Reading the interface between a nanobody and a Myxococcota protein

The target is a peptidase C-terminal archaeal/bacterial domain-containing protein from Myxococcota, possibly just one domain of it.

Target sequence: MAVTYTRSSGGGSSGGGRATSATFSGSLAAGTAASHGPLAVVPGTRFELGMTGSGDPDLYLRFGAAPTAALYDCRPYKDGAAETCSLTVPAGQTQAFIAVNGYTTSTYQLNASYTTP

Starting nanobody, numbered sequentially along the chain: QVQLQESGGGLVQAGGSLRLSCAASGRDSGLLTEGWFRQAPGKEREFVAAVNWFGGNTYYADSVKGRFTISRDNAKNTVFLQMNSLKPEDTAVYYCAGSRHTRGDFSESNFDYWGKGTQVTVSS

This is the structural model for those sequences.
Amino acid sequence: MAVTYTRSSGGGSSGGGRATSATFSGSLAAGTAASHGPLAVVPGTRFELGMTGSGDPDLYLRFGAAPTAALYDCRPYKDGAAETCSLTVPAGQTQAFIAVNGYTTSTYQLNASYTTP
Amino acid sequence: QVQLQESGGGLVQAGGSLRLSCAASGRDSGLLTEGWFRQAPGKEREFVAAVNWFGGNTYYADSVKGRFTISRDNAKNTVFLQMNSLKPEDTAVYYCAGSRHTRGDFSESNFDYWGKGTQVTVSS
Repeated sequence: MAVTYTRSSGGGSSGGGRATSATFSGSLAAGTAASHGPLAVVPGTRFELGMTGSGDPDLYLRFGAAPTAALYDCRPYKDGAAETCSLTVPAGQTQAFIAVNGYTTSTYQLNASYTTP
Repeated sequence: QVQLQESGGGLVQAGGSLRLSCAASGRDSGLLTEGWFRQAPGKEREFVAAVNWFGGNTYYADSVKGRFTISRDNAKNTVFLQMNSLKPEDTAVYYCAGSRHTRGDFSESNFDYWGKGTQVTVSS
């Protein structure tokens, strides 16, 4: 069972982290992109990221640096706005970077569930 | 938040070269666009060059095309401006700027993050 609550205490456990979530939203003209994050993450834990919206926003996720059109750890390749990334944070990575590219004029909302230190 | 720090400015003779660097500070910024502006005494700040991280495109003001080259080190979040064949009219304070968006319009209002500037002086 994943722990879904968030604590603001400075006494967070080493190596274990705390379950948390984050949301972002945006609007994009066709052919433009925006970034969100970075989110602090724990190597070896699960990272879940979902997007909804309108138009044709494309979701990009990368650990360690901002995504580009060619460099990412997850790019769900679906038509339309609903896209999901579900993966394990790679060894040595402590930051998750998110980008959304509007193939057409688009709106979107992002919801991330993950472990933060 | 994001802090941008320029380096590499100085005094150079006309026809010479300088290379400016812009480092995003230790918090990784996620910037999708980074670029350079300059402001000469008594003039408005003007666009010089930019790179779009997402698509990899570069852009230049007409006054610097063929003489200046913008590049980046993806691993270090560092952007460089190589300035060759410098002219006295290139004398200005040069500012690094960044945005979390990619836009085709390089007006100042589309950049949210700014360095403090570095002086470039080209003597005749």

All structures and binding outcomes here are computed predictions, not assay results.

Step 1. Do G30Y in CDR1 and F54D in CDR2 improve complementarity with the target?

Result: No, predicted binding worsens. In the starting design, binder G30 makes a backbone hydrogen bond to target S35. Binder F54 lies against target A33, Y60, T68, A69 and N101, and hydrogen-bonds to A69, backbone to backbone. The variant has no reliable pose. Burying a charged aspartate in place of that ring is probably costly, though the tyrosine may also contribute.

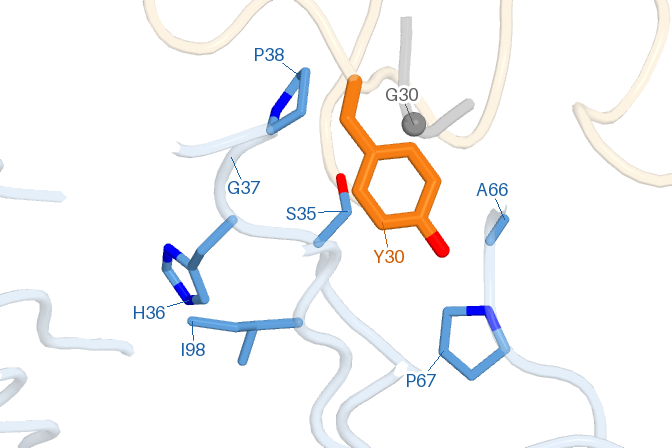
G30Y near target S35, H36 and G37, with the old side chain gray, the new one orange and target residues blue. Throughout, dashed lines are the polar contacts of just the one model drawn; the description keeps to bonds found in a majority of the models.

Step 2. Is the variant with L32F in CDR1 and T102S in CDR3 a stronger or weaker binder than the incumbent, the best design so far?

Result: Much weaker, by prediction. Binder L32 rests on the target strand at A33, A34 and S35, while binder T102 hydrogen-bonds to the backbone of A33 through both its main chain and its side chain. Phenylalanine adds bulk, and serine keeps the hydroxyl but loses a methyl. Either might explain why the model finds no convincing placement.

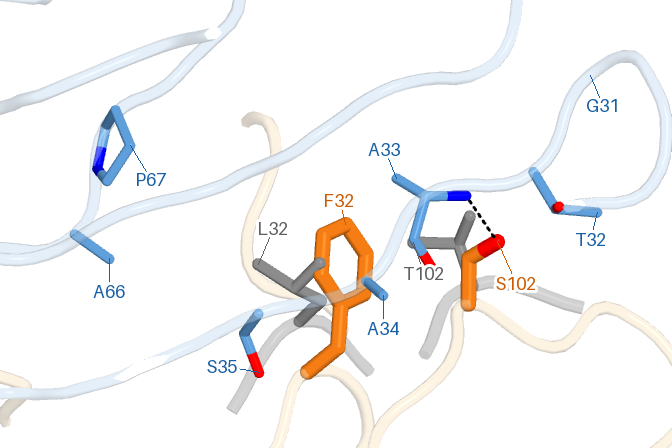
L32F and T102S beside target A33, A34 and S35.

Step 3. What do G30F and the CDR3 change R100L do to binding?

Result: They weaken predicted binding. Binder R100 pairs its backbone with that of target S35, and its side chain hydrogen-bonds to the backbone of target G37. Leucine cannot make that second bond, and a ring at binder position 30 may crowd the same stretch. The pose is uncertain, and the two effects cannot be separated.

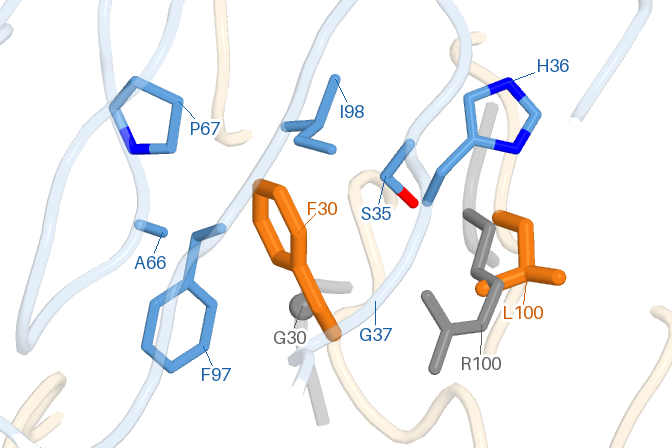
G30F and R100L near target S35, H36 and G37.

Step 4. D28N in CDR1 with W53L in CDR2: good idea or bad idea for binding?

Result: Good idea; predicted affinity rises. Binder N28 lies against target F97 as the aspartate did, and binder L53, like the tryptophan, only grazes target T68. Binder F54 gains contact with target P67. A neutral amide may suit the aromatic F97 better than a charge, or the smaller leucine may let CDR2 settle, but neither change is tested alone. Both carry forward in the new incumbent.

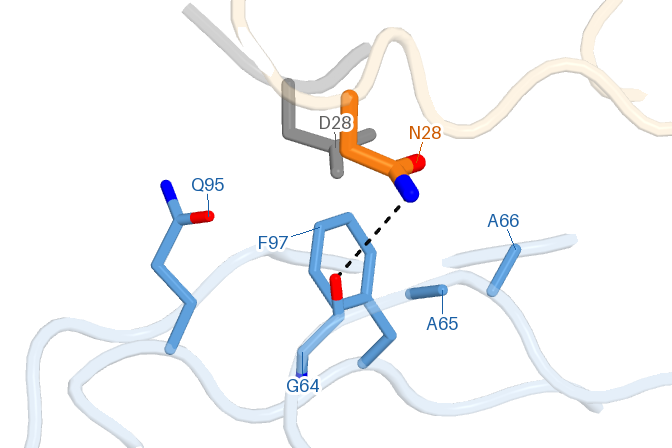
D28N among target G64, Q95 and F97.

Step 5. Does T102Y improve complementarity with the target?

Result: No, computed binding worsens sharply. The incumbent's threonine holds a hydroxyl close to the main chain, within reach of the backbone of target A33. Tyrosine carries its hydroxyl beyond a large ring, which probably cannot reproduce that arrangement. No dependable pose emerges.

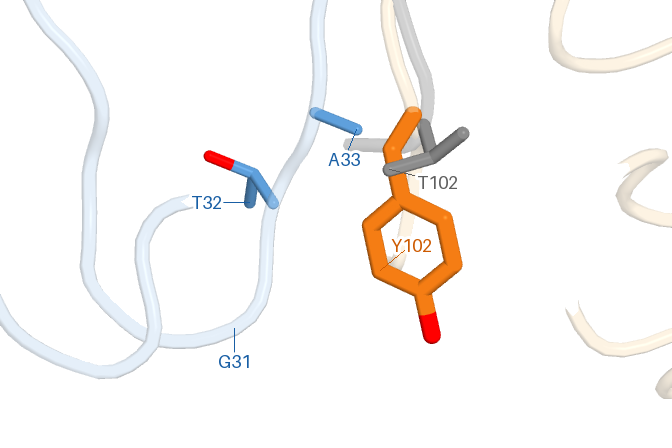
T102Y, laid onto the earlier design's pose, beside target G31, T32 and A33.

Step 6. Is the L32Y variant a stronger or weaker binder than the incumbent?

Result: Far weaker in the prediction. Leucine's packing along target A33 to S35 gives way to an uncertain pose. This change comes alone, so it suggests that these small target residues suit a flexible aliphatic side chain better than a rigid ring with a polar tip.

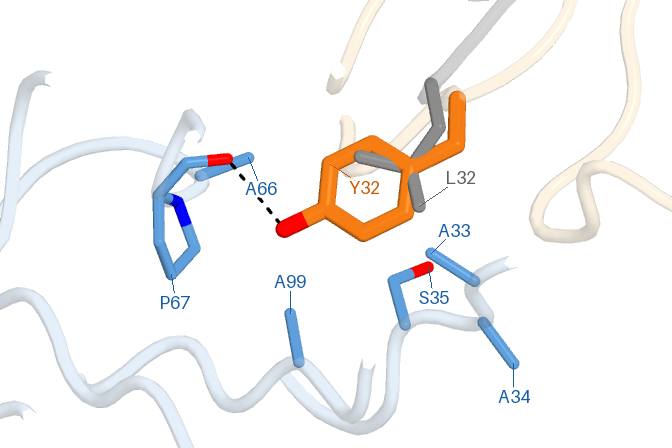
L32Y near target A33, A34, S35 and P67.

Step 7. What does F54H do to binding?

Result: It greatly weakens modelled binding. In the incumbent, F54 nestles among target A33, Y60, P67, T68, A69, A99 and N101, a largely nonpolar patch. Histidine is still aromatic, but smaller and more polar, so it likely fills the patch poorly. The model cannot place the variant reliably.

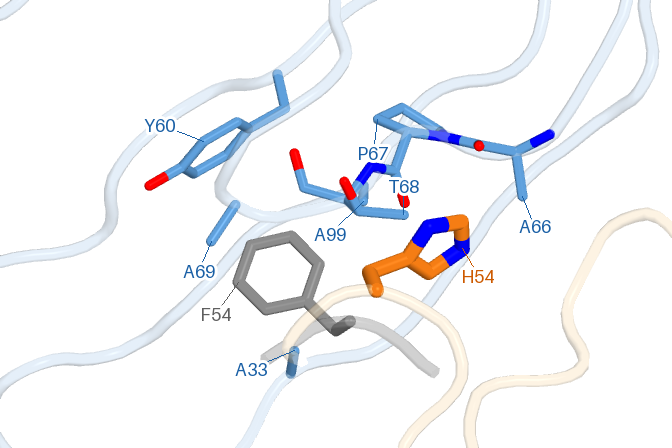
F54H, laid onto the earlier design's pose, near target Y60, P67, T68 and A69.

Step 8. R27K in CDR1 with F54M: good idea or bad idea for binding?

Result: Bad idea; predicted binding drops steeply. Binder R27 has no lasting contact with the target, and lysine keeps its charge. That makes methionine the likelier reason the pose becomes doubtful: it is hydrophobic, but offers no flat ring to the patch around target Y60. An indirect effect of R27K remains possible.

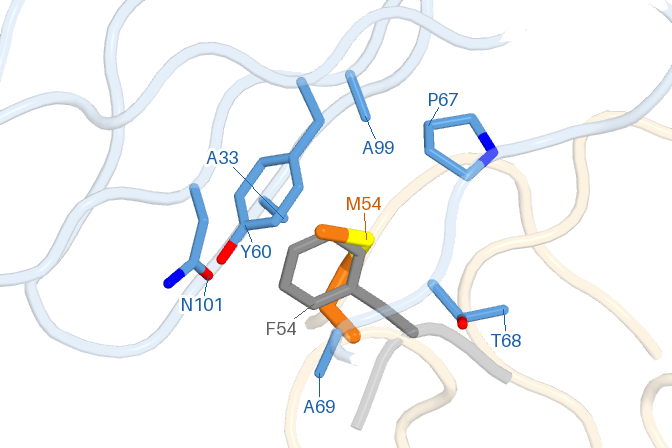
F54M near target A33, Y60, P67 and A69.

Step 9. Does L32I improve complementarity with the target?

Result: No, predicted binding is much worse. Isoleucine matches leucine in size and is similarly hydrophobic, yet no trustworthy pose replaces the packing on target A33 to S35. It branches closer to the backbone, which suggests that shape matters here, whether for the contact itself or for the conformation of CDR1.

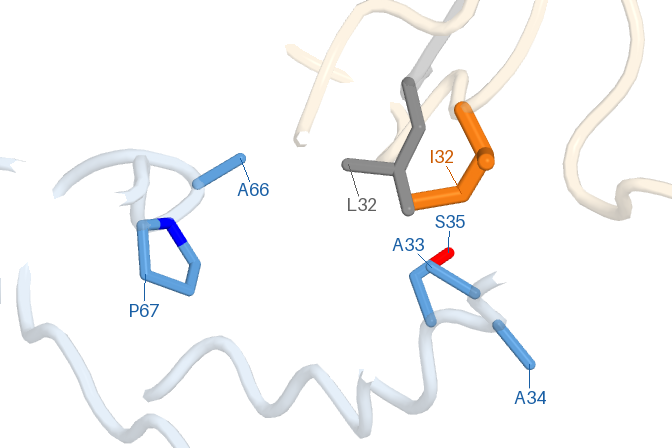
L32I beside target A33, A34 and S35.

Step 10. Is the variant with G30T and F54Y a stronger or weaker binder than the incumbent?

Result: Much weaker, as modelled, with no settled pose. Threonine may disturb the loop geometry that lets binder G30 bond to target S35. Tyrosine keeps the ring at binder position 54 but may push a hydroxyl into the snug patch around target Y60. Either could be responsible.

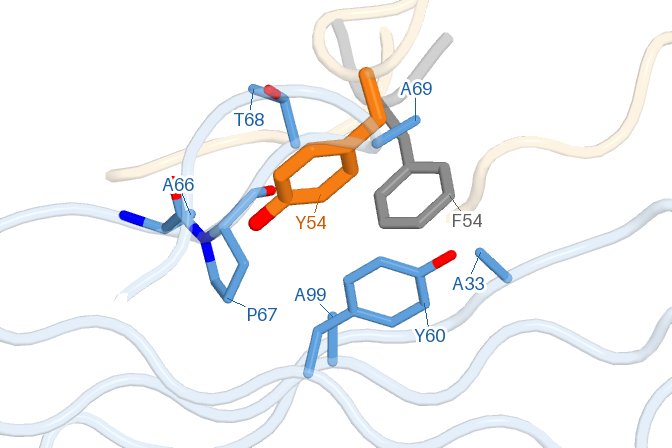
F54Y, laid onto the earlier design's pose, near target A33, Y60, P67 and A99.

Step 11. What do G30S and L32A do to binding?

Result: They weaken predicted binding severely. Both positions meet target S35 in the incumbent, and the variant's placement is unreliable. Alanine removes most of the surface that leucine lays on the target strand, a plausible cause, although serine's share is unknown.

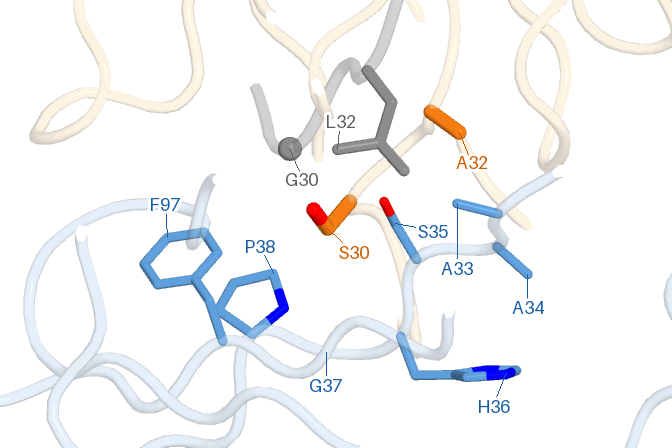
G30S and L32A along target A33 to P38.

Step 12. G55L in CDR2 with T102N: good idea or bad idea for binding?

Result: Bad idea; computed binding falls a long way. Binder G55 makes no persistent target contact, but its flexibility may help position the neighboring F54. Asparagine can form hydrogen bonds, though with a different reach from the threonine that meets target A33. With no credible pose, the cause stays open.

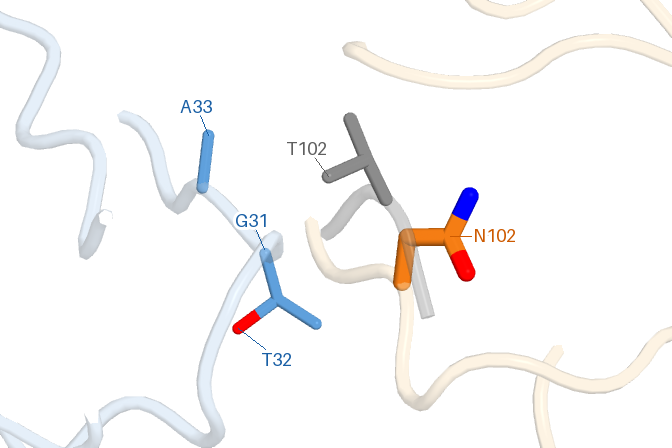
T102N, laid onto the earlier design's pose, beside target G31, T32 and A33.

Step 13. Does G30P improve complementarity with the target?

Result: Yes, predicted binding improves. Binder P30 keeps the backbone hydrogen bond to target S35 and adds packing against target F97. Nearby, binder N28 now touches target G64 and hydrogen-bonds to target Q95. Proline's compact ring may both cover F97 and hold CDR1 in a useful shape, a restraint the other replacements here cannot supply. G30P joins D28N and W53L in the incumbent.

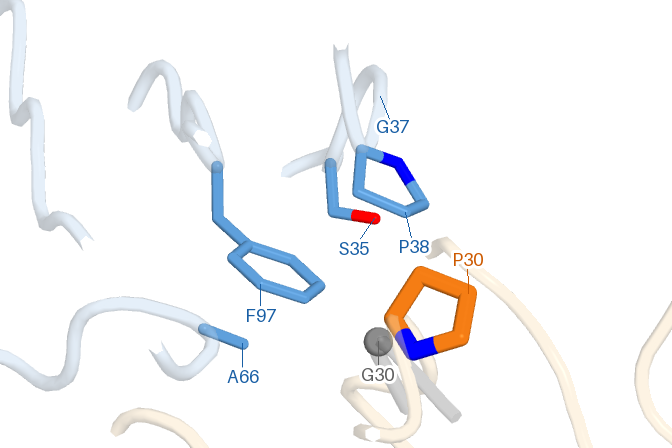
G30P near target S35, P38 and F97.

Step 14. Is the F54W variant a stronger or weaker binder than the incumbent?

Result: Far weaker, according to the prediction. Tryptophan keeps phenylalanine's packing partners and the backbone bond to target A69, and it reaches target A99, which F54 does not in this incumbent. The contacts therefore do not explain the loss. The larger ring may fit with strain, and touching more of the target need not mean fitting it better.

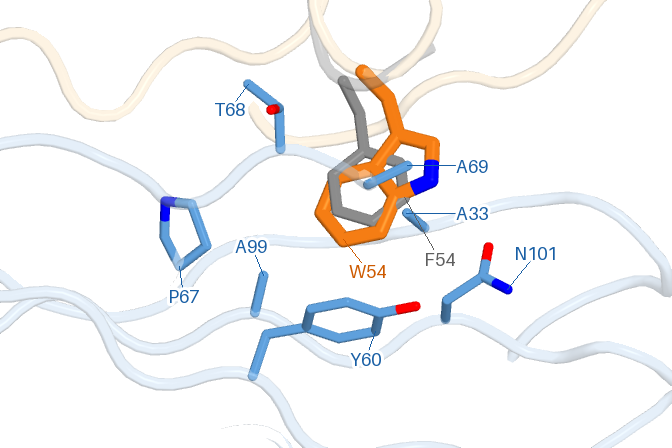
F54W among target Y60, P67, A69, A99 and N101.

Step 15. What does P30T do to binding?

Result: It markedly weakens predicted binding. Proline's bond to target S35 and packing on target F97 give way to an uncertain pose. Threonine is similar in size but more polar and cannot lock the backbone, which supports the inference that proline's ring is what helps.

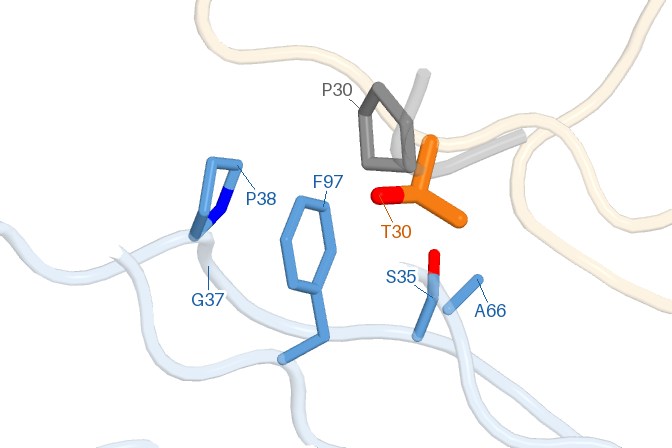
P30T near target S35, P38 and F97.

Step 16. F54Y with T102L: good idea or bad idea for binding?

Result: Bad idea; expected affinity drops heavily. Leucine lacks the hydroxyl that binder T102 offers to target A33, and tyrosine again brings a polar tip to the patch around target Y60. The model finds no firm pose, and neither change can be singled out.

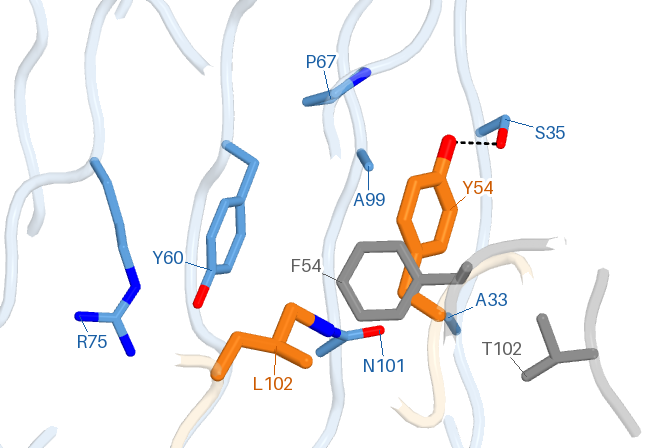
F54Y and T102L with target A33, Y60, P67 and N101.

The best design overall is the incumbent from step 13, carrying D28N, G30P and W53L. It is predicted to bind far better than the starting design, with moderate confidence in its interface.

Final sequence: QVQLQESGGGLVQAGGSLRLSCAASGRNSPLLTEGWFRQAPGKEREFVAAVNLFGGNTYYADSVKGRFTISRDNAKNTVFLQMNSLKPEDTAVYYCAGSRHTRGDFSESNFDYWGKGTQVTVSS

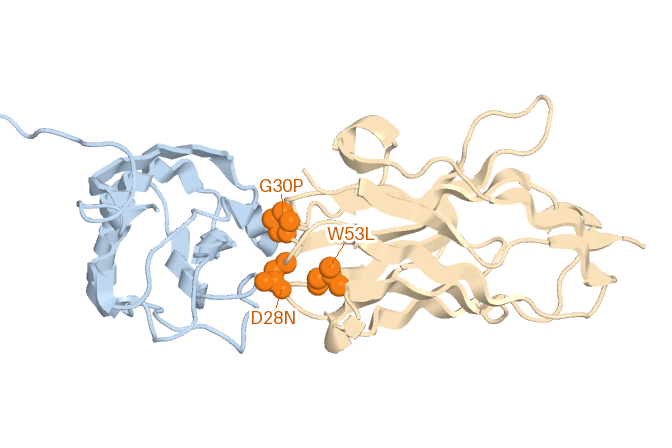
The whole final complex, with the target pale blue, the binder pale orange and side chains that differ from the start as orange spheres.

The predictions favor a binder that follows the target backbone from A33 to G37. In CDR3, R100 bonds to target S35 and G37, H101 rests on target A34, and T102 bonds to target A33. Threonine's short, branched, hydroxyl-bearing side chain looks preferred at 102. The case for arginine at 100 rests on its contacts and one paired change, and H101 is untested.

In CDR1, they favor leucine at 32 against target A33 to S35, and proline at 30 against target F97. Asparagine at 28 packs on target F97 and G64 and hydrogen-bonds to Q95 and the G64 backbone, though its benefit is never separated from that of W53L. In CDR2, they favor phenylalanine at 54, on the patch around target Y60, P67 and A69.

The changes to avoid, by these predictions, are a polar, larger or nonaromatic side chain at binder position 54, rings or altered branching at 32, threonine in place of proline at 30, and bulk at 102. Even conservative swaps fare poorly at the central contacts, so this target appears to want exact shape as well as suitable chemistry.